The target is a ThiS family protein, one of a group of small sulfur carriers with a ubiquitin-like fold.

Target sequence: MPRVLFTPQLKRFTETPEVQTPATTLRAALEAAFAVNPRLRGYVLDDQGHMRPNVVAFIDGRRCQDRVLMDDTLRPDSTVHVLQALSGG

Starting nanobody (VHH) sequence: ELQLVESGGGLVQAGGSLTVSCAASGDTDSIIMMGWSRQAPGKERELVAEIDSGGDIRYADTVKGRFTISRDNAKNTLYLQMNSLKPEDTAMYYCAAITRDPSGEFYYHWGQGTQVTVSG

Predicted complex (target, then binder):
Amino acid sequence: MPRVLFTPQLKRFTETPEVQTPATTLRAALEAAFAVNPRLRGYVLDDQGHMRPNVVAFIDGRRCQDRVLMDDTLRPDSTVHVLQALSGG
Amino acid sequence: ELQLVESGGGLVQAGGSLTVSCAASGDTDSIIMMGWSRQAPGKERELVAEIDSGGDIRYADTVKGRFTISRDNAKNTLYLQMNSLKPEDTAMYYCAAITRDPSGEFYYHWGQGTQVTVSG
Repeated sequence: MPRVLFTPQLKRFTETPEVQTPATTLRAALEAAFAVNPRLRGYVLDDQGHMRPNVVAFIDGRRCQDRVLMDDTLRPDSTVHVLQALSGG
Repeated sequence: ELQLVESGGGLVQAGGSLTVSCAASGDTDSIIMMGWSRQAPGKERELVAEIDSGGDIRYADTVKGRFTISRDNAKNTLYLQMNSLKPEDTAMYYCAAITRDPSGEFYYHWGQGTQVTVSG
């Protein structure tokens, strides 16, 4: 099952569980993580449900470019990492 | 361990151009993203540009169309070409990198910075 992980930098703000999910897209995987800790949603997504500028996501080491749809495909062994961008921007 | 050393900063007139460089050494194979951030006196550090290991680039809106980030993988050197410089671009420019260790954890690395001063 795909795994969703958050870096230590986000852990200083809220609980950041490691989540396993049958999701097949980035958005569905993130929503599974938000179901475990709803406070993560506000740190990751803006009011329109788009990825905030100061957040980046990686799927298997490759950066996700679409901040709006987030419909990137996940393999059954995919790992999603959610990080802060290279600045407090 | 990863080391980042910036160079190329200096004094430049408004409207001018300047290129800053960042030499990466050590555990460069673990790098998944590199970029430039800047901090002006009394302000928070802000992202300028970033490039991932696949070559995908993102710019801050304030520098789009004026700045170009690039990387020479053979030299492990990151560049920021700054054109049409404005006094508000005056800042300490920091090279930054994200690495991923064998356990899958991500780490942030910063250089000491290089000063860019734009006089009008």

The site on the target spans strand residues V56, F58, H81, L83 and Q84, helix residues P8 and Q9, loops bearing R52, R63 and R67, and the tail from A85 to G89. Numbering runs sequentially along each chain and follows no antibody scheme. Every structure and outcome here comes from computation, and none is measured in an assay.

## Round 1: positions 58 and 100

Carrying R to W at position 58 in CDR2 and R to Q at position 100 in CDR3, the binder is predicted to bind worse than the starting design. Both swaps remove a positive charge, but neither design can be placed reliably on the target, so contacts offer no explanation. The start remains the current lead.

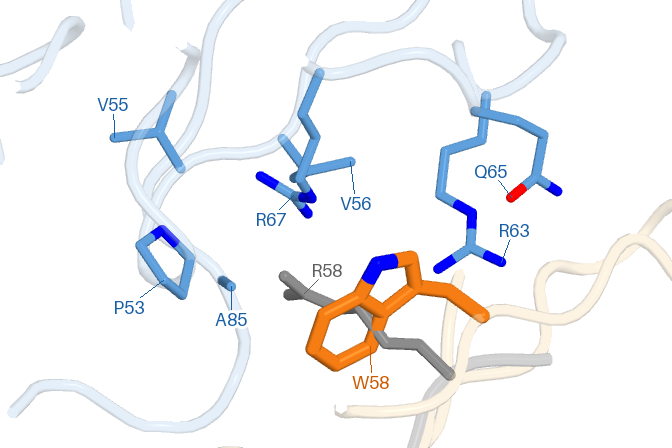
R to W at binder position 58 near target P53, R63 and R67, with the old side chain gray, the new one orange and target residues blue. Each close-up shows one of several predicted models, with close polar atoms joined by dashes; the text follows the consensus of the predictions, so the two can differ.

## Round 2: positions 32 and 54

Following I to V at position 32 in CDR1 and G to D at position 54 in CDR2, predicted binding is enhanced. The binder now takes a defined pose, with V32 against target F58 and D54 in a salt bridge with target R62. A compact hydrophobe plausibly suits the ring, and an acid the arginine, though their contributions cannot be separated. Both swaps enter the current lead.

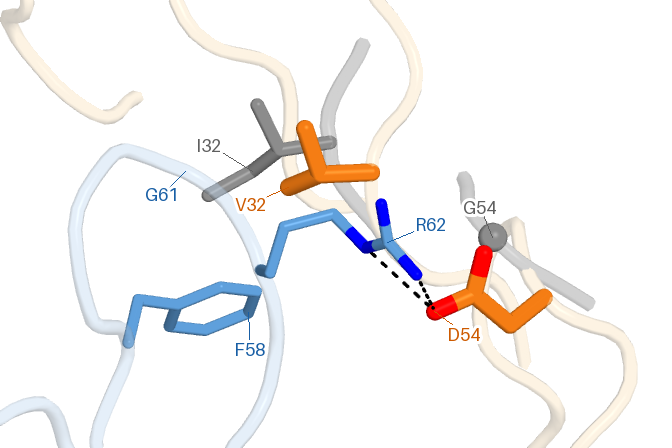
I to V at binder position 32 and G to D at 54, with target F58, G61 and R62.

## Round 3: positions 106 and 108

Under F to A at position 106 and Y to T at position 108, both in CDR3, modelled affinity moves sharply downward. In the current lead, F106 rests on target F58, H81 and L83, while Y108 lies against target Q9, Q84 and L86 and hydrogen bonds to the Q84 backbone. The variant has no dependable pose. Removing two rings probably sacrifices too much buried surface, and the pair is dropped.

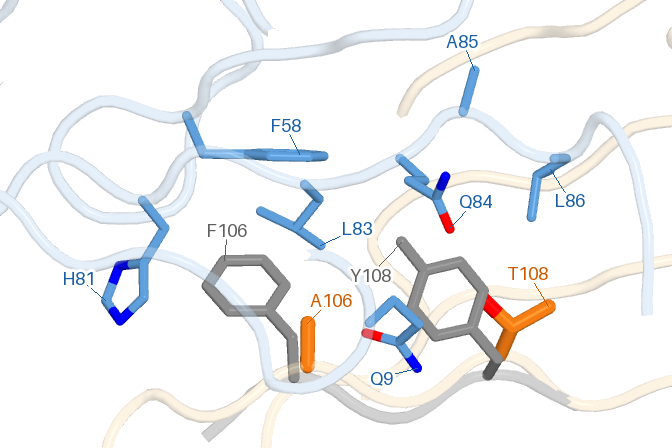
F to A at binder position 106 and Y to T at 108, laid onto the earlier pose beside target Q9, F58, H81 and L83.

## Round 4: positions 52 and 58

For D to L at position 52 and R to Y at position 58, both in CDR2, the computed verdict is unfavorable. Binder D52 forms a salt bridge with target R63. Binder R58 hydrogen bonds to the target P53 backbone, although it sits near the like charges of R63 and R67. The variant cannot be placed with confidence. Leucine cannot pair with arginine as aspartate does, which may contribute, but neither swap is isolated and neither is kept.

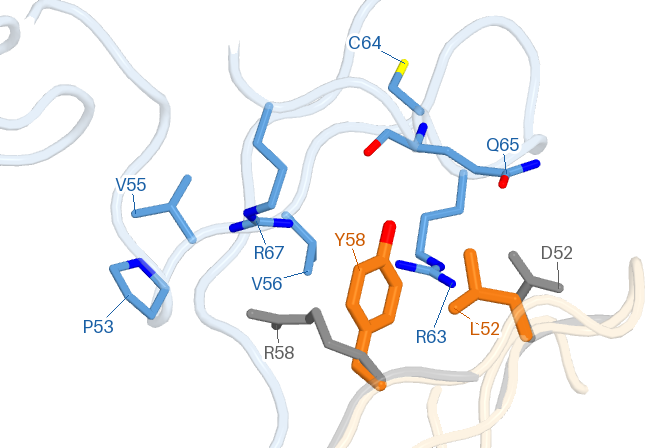
D to L at binder position 52 and R to Y at 58, laid onto the earlier pose beside target P53, R63 and R67.

## Round 5: positions 33 and 98

Carrying M to D at position 33 in CDR1 and I to F at position 98 in CDR3, the binder is expected to bind far worse than the current lead. Binder M33 touches target F58, R63 and L86, and binder I98 touches L83 and L86. With the swaps, no reliable pose emerges. A charge on this largely nonpolar patch could be costly to bury, and the larger ring could crowd it. The current lead stands.

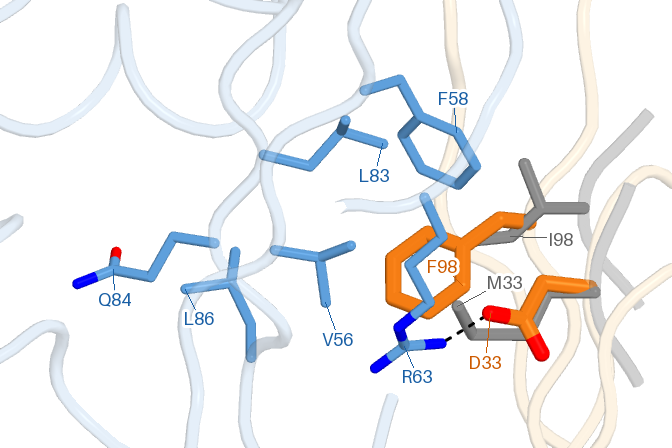
M to D at binder position 33 and I to F at 98, with target F58, R63, L83 and L86.

## Round 6: position 108

Following Y to K at position 108, modelled binding is reduced. The tyrosine's contacts with target Q9, Q84 and L86 give way to a hydrogen bond with the A85 backbone, and binder L47 loses touch with target S87. A flexible, charged side chain seems a poor replacement along this uncharged stretch, so Y108 stays.

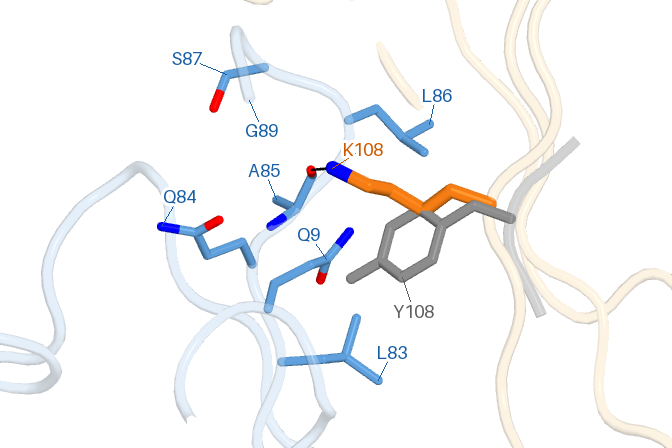
Y to K at binder position 108, with target Q9, Q84, A85 and L86.

## Round 7: position 96

Under A to I at position 96, at the base of CDR3, predicted affinity moves upward. Binder A96 touches target L86, whereas I96 has no consistent partner, and the pose shifts. Binder E44 gains a salt bridge with target R52 and contact with P53, while binder M33 trades target L86 for V56. Binder L47 leaves target S87, and binder D56 loses its hydrogen bond to target Q65. The benefit appears indirect, perhaps because the added bulk reseats the binder. I96 joins the current lead.

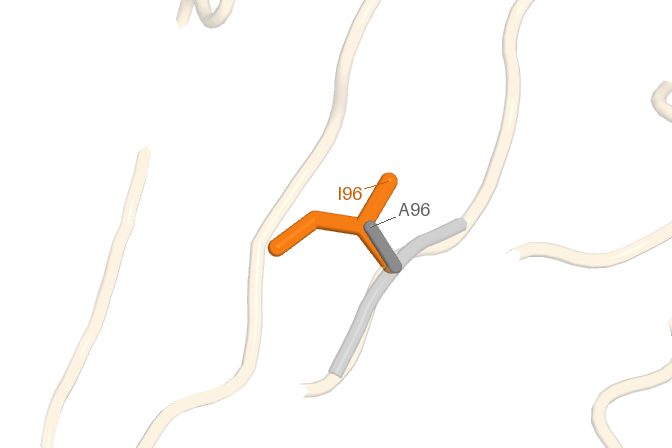
A to I at binder position 96, with the old binder laid onto the new pose and no target residue near enough to draw.

## Round 8: position 106

For F to Y at position 106, the predicted verdict is about neutral. Binder F106 sits against target F58, H81 and L83, with its backbone hydrogen bonded to T7. In a shifted pose, Y106 meets target V56, F58 and L83 and hydrogen bonds to Q9, to the Q84 backbone and, through its own backbone, to R63. The new contacts may roughly repay those lost. The current lead keeps F106.

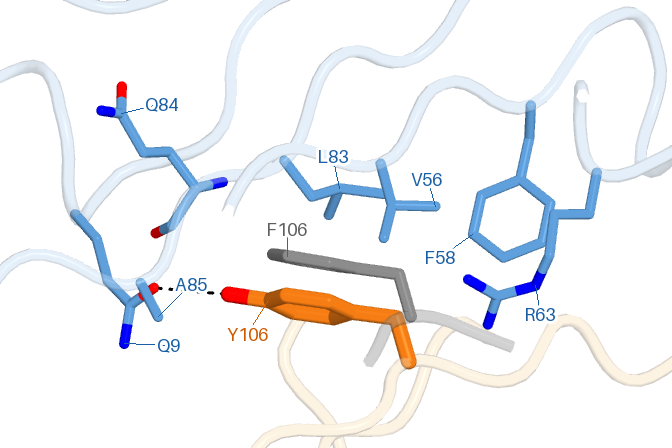
F to Y at binder position 106, with the old binder laid onto the new pose near target Q9, V56, F58 and L83.

## Round 9: positions 33 and 106

Carrying M to L at position 33 and F to Y at position 106, the binder is predicted to bind worse than the current lead. L33 touches target V56 and R63 just as methionine does. Y106 keeps target F58, H81 and L83 but lacks the backbone bond to T7. Since tyrosine alone is about neutral, suspicion falls on the less flexible leucine or on the combination, though the contacts at 33 show no cause. Both swaps are set aside.

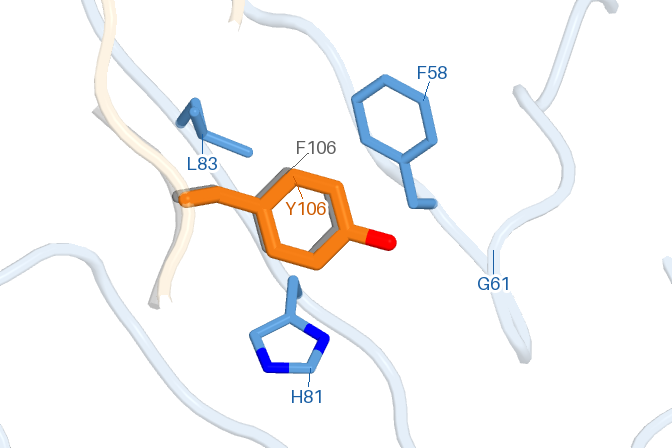
F to Y at binder position 106, with target F58, H81 and L83.

## Round 10: positions 58 and 106

Following R to E at position 58 and F to I at position 106, computed binding is greatly reduced. Glutamate might be expected to relieve the repulsion between binder R58 and target R63 and R67, while isoleucine removes the ring that covers target F58, H81 and L83. The variant has no trustworthy pose, so this round cannot apportion the loss. The current lead is unchanged.

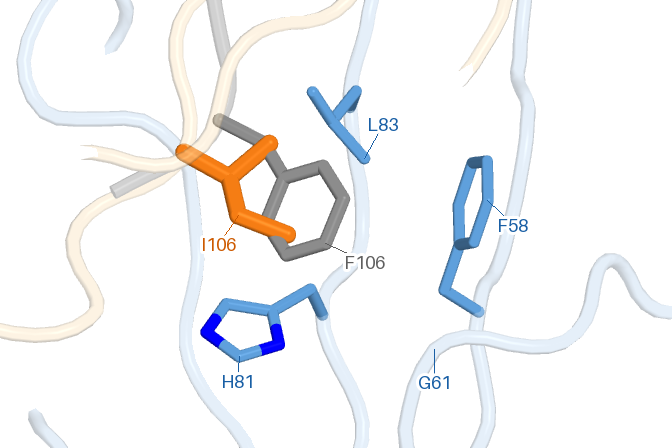
F to I at binder position 106, with target F58, H81 and L83.

## Round 11: positions 106 and 108

Under F to W at position 106 and Y to L at position 108, expected affinity falls steeply. In the current lead, F106 occupies the target F58 patch. Y108 lies along target L83, Q84 and A85, bonding to the N54 backbone and, through its own backbone, to Q9. The variant's placement is uncertain. Tryptophan may be too large, or leucine may fit poorly beside the tail, and neither goes forward.

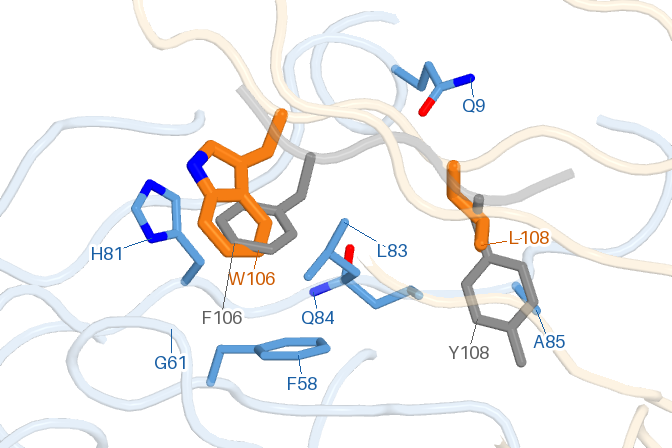
F to W at binder position 106 and Y to L at 108, with target Q9, F58, H81, L83 and Q84.

## Round 12: position 56

For D to Y at position 56 in CDR2, the modelled verdict is strongly unfavorable. Binder D56 hydrogen bonds to target R63 through its backbone, and the variant has no settled pose. Tyrosine could in principle make the same bond, so that contact alone does not explain the loss. The small acid may complement the nearby target arginines or support the shape of CDR2. D56 stays.

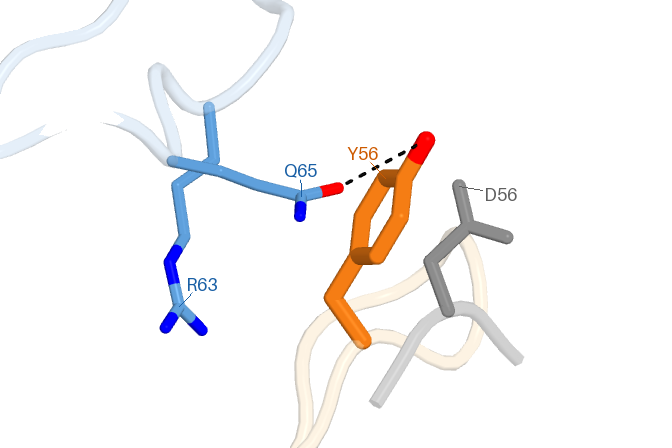
D to Y at binder position 56, with target R63 and Q65.

## Round 13: positions 58 and 108

Carrying R to Q at position 58 and Y to Q at position 108, the binder is computed to bind far worse than the current lead. Q58 removes the like-charge pairing, touching target Q65 and bonding to its backbone. Q108 touches target L83 and bonds to the Q84 backbone, but gives up the links to Q9, N54 and A85.

Elsewhere, binder R45 reaches target L86 and S87 and binder E50 pairs with target R67, while binder E44 and L47 lose their hold on target P53. The losses apparently outweigh the gains, and both swaps are dropped.

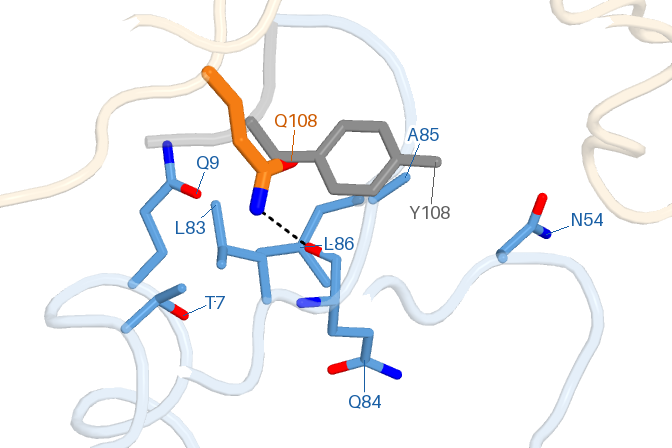
Y to Q at binder position 108, with target Q9, N54, L83 and Q84.

## Round 14: positions 58 and 108

Following R to E at position 58 and Y to I at position 108, predicted binding is much reduced. E58 only grazes target R63 and Q65, so reversing the charge yields no salt bridge there. I108 retains target Q9, L83 and A85 but loses N54 and Q84. Binder R45, E50 and W110 gain target S87, R67 and A85 respectively, yet binder E44 again leaves target P53. A looser grip around P53 and N54 may be the weakness shared with round 13. The current lead holds.

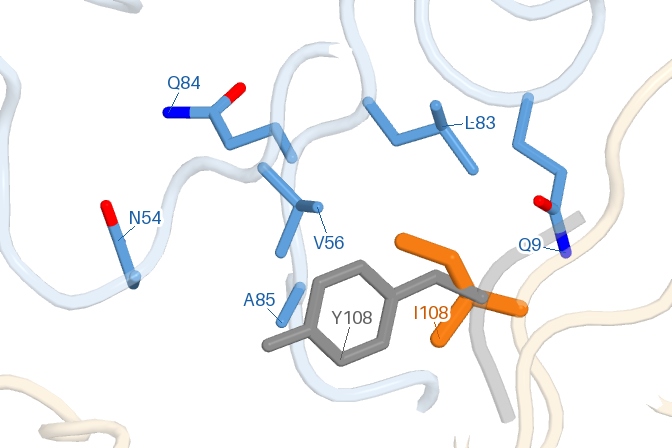
Y to I at binder position 108, with target Q9, N54, L83 and A85.

## Round 15: position 106

Under F to I at position 106 alone, modelled affinity drops a long way. The binder adopts a different pose, with I106 against target V56, F58, L83 and A85, and without H81 or the backbone bond to T7. Tyrosine gives up those same partners in round 8 at little cost, so shape is a likelier cause: isoleucine is shorter, branches next to the backbone and offers no side-chain hydrogen bonds in return. F106 is retained.

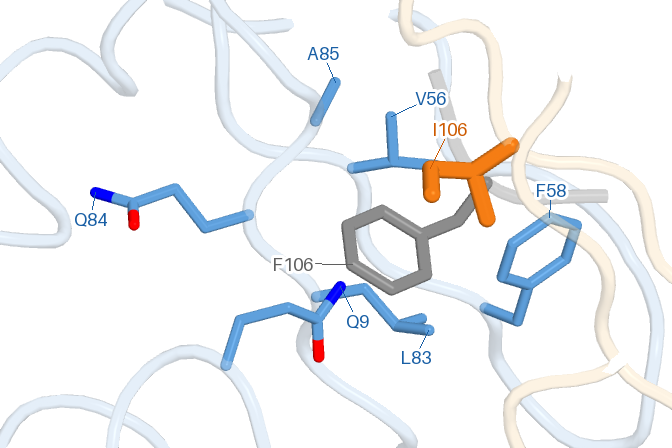
F to I at binder position 106, with the old binder laid onto the new pose near target V56, F58, L83 and A85.

## Round 16: positions 106 and 108

For F to M at position 106 and Y to T at position 108, the computed verdict is favorable. M106 preserves the contacts with target F58, H81 and L83 and the backbone bond to T7. T108 keeps target Q9 and A85 and bonds to the backbone of Q84 in place of N54. Binder M33 gains target F58, and framework residues S37 and R45 close on target L86.

Methionine seems to supply the ring's reach, while the smaller threonine may let the tail settle against the framework. T108 also appears in round 3, but beside alanine and in an earlier design, so credit belongs to the pair. Both swaps are kept.

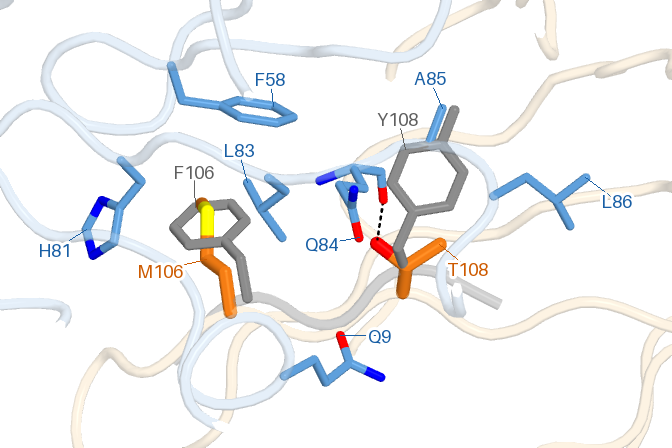
F to M at binder position 106 and Y to T at 108, with target Q9, F58, H81, L83 and Q84.

## The resulting design

The round 16 variant is the best overall and is predicted to bind far better than the start, with a confidently modelled interface. It carries V32, D54, I96, M106 and T108.

Final sequence: ELQLVESGGGLVQAGGSLTVSCAASGDTDSIVMMGWSRQAPGKERELVAEIDSDGDIRYADTVKGRFTISRDNAKNTLYLQMNSLKPEDTAMYYCIAITRDPSGEMYTHWGQGTQVTVSG

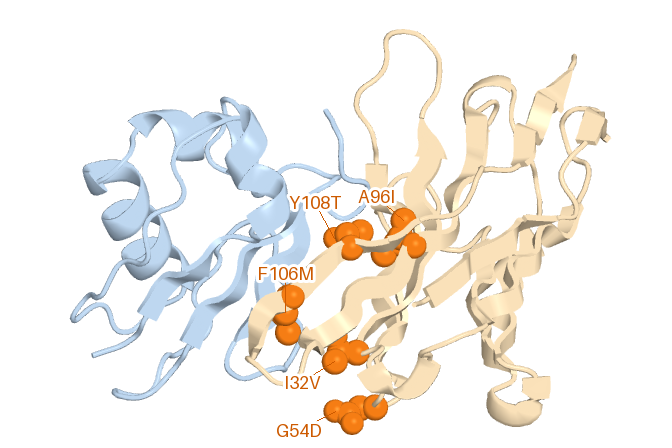
The whole final complex, with the target pale blue, the binder pale orange and side chains that differ from the start as orange spheres.

## What this target wants

The predictions favor hydrophobic cover for target V56, F58, H81 and L83, supplied by binder V32, M33, I98 and M106. Position 106 appears to need reach without early branching: phenylalanine and tyrosine serve, as does methionine alongside T108. The binder backbone at 106 and 108 ties CDR3 to target T7 and Q9.

Around target R63, the models favor acids in CDR2, with salt bridges from E50 and D52 and aspartate kept at 56. Binder D54 arrives with a predicted gain, although its salt bridge is absent from the final interface. The framework also contributes: E44, E46 and L47 hold the target R52 and P53 loop, while S37, R45, Y94 and W110 receive the tail. Isoleucine is preferred to alanine at binder position 96, where it ends up against target A85.

The predictions argue against binder Y56, I106 and K108, each tested alone. They also disfavor the pairs containing D33, L33, L52, F98, A106 or W106, though individual blame is uncertain. Binder R58 looks mismatched beside the target's arginines, yet every pair that replaces it ranks lower, and its effect alone remains untested.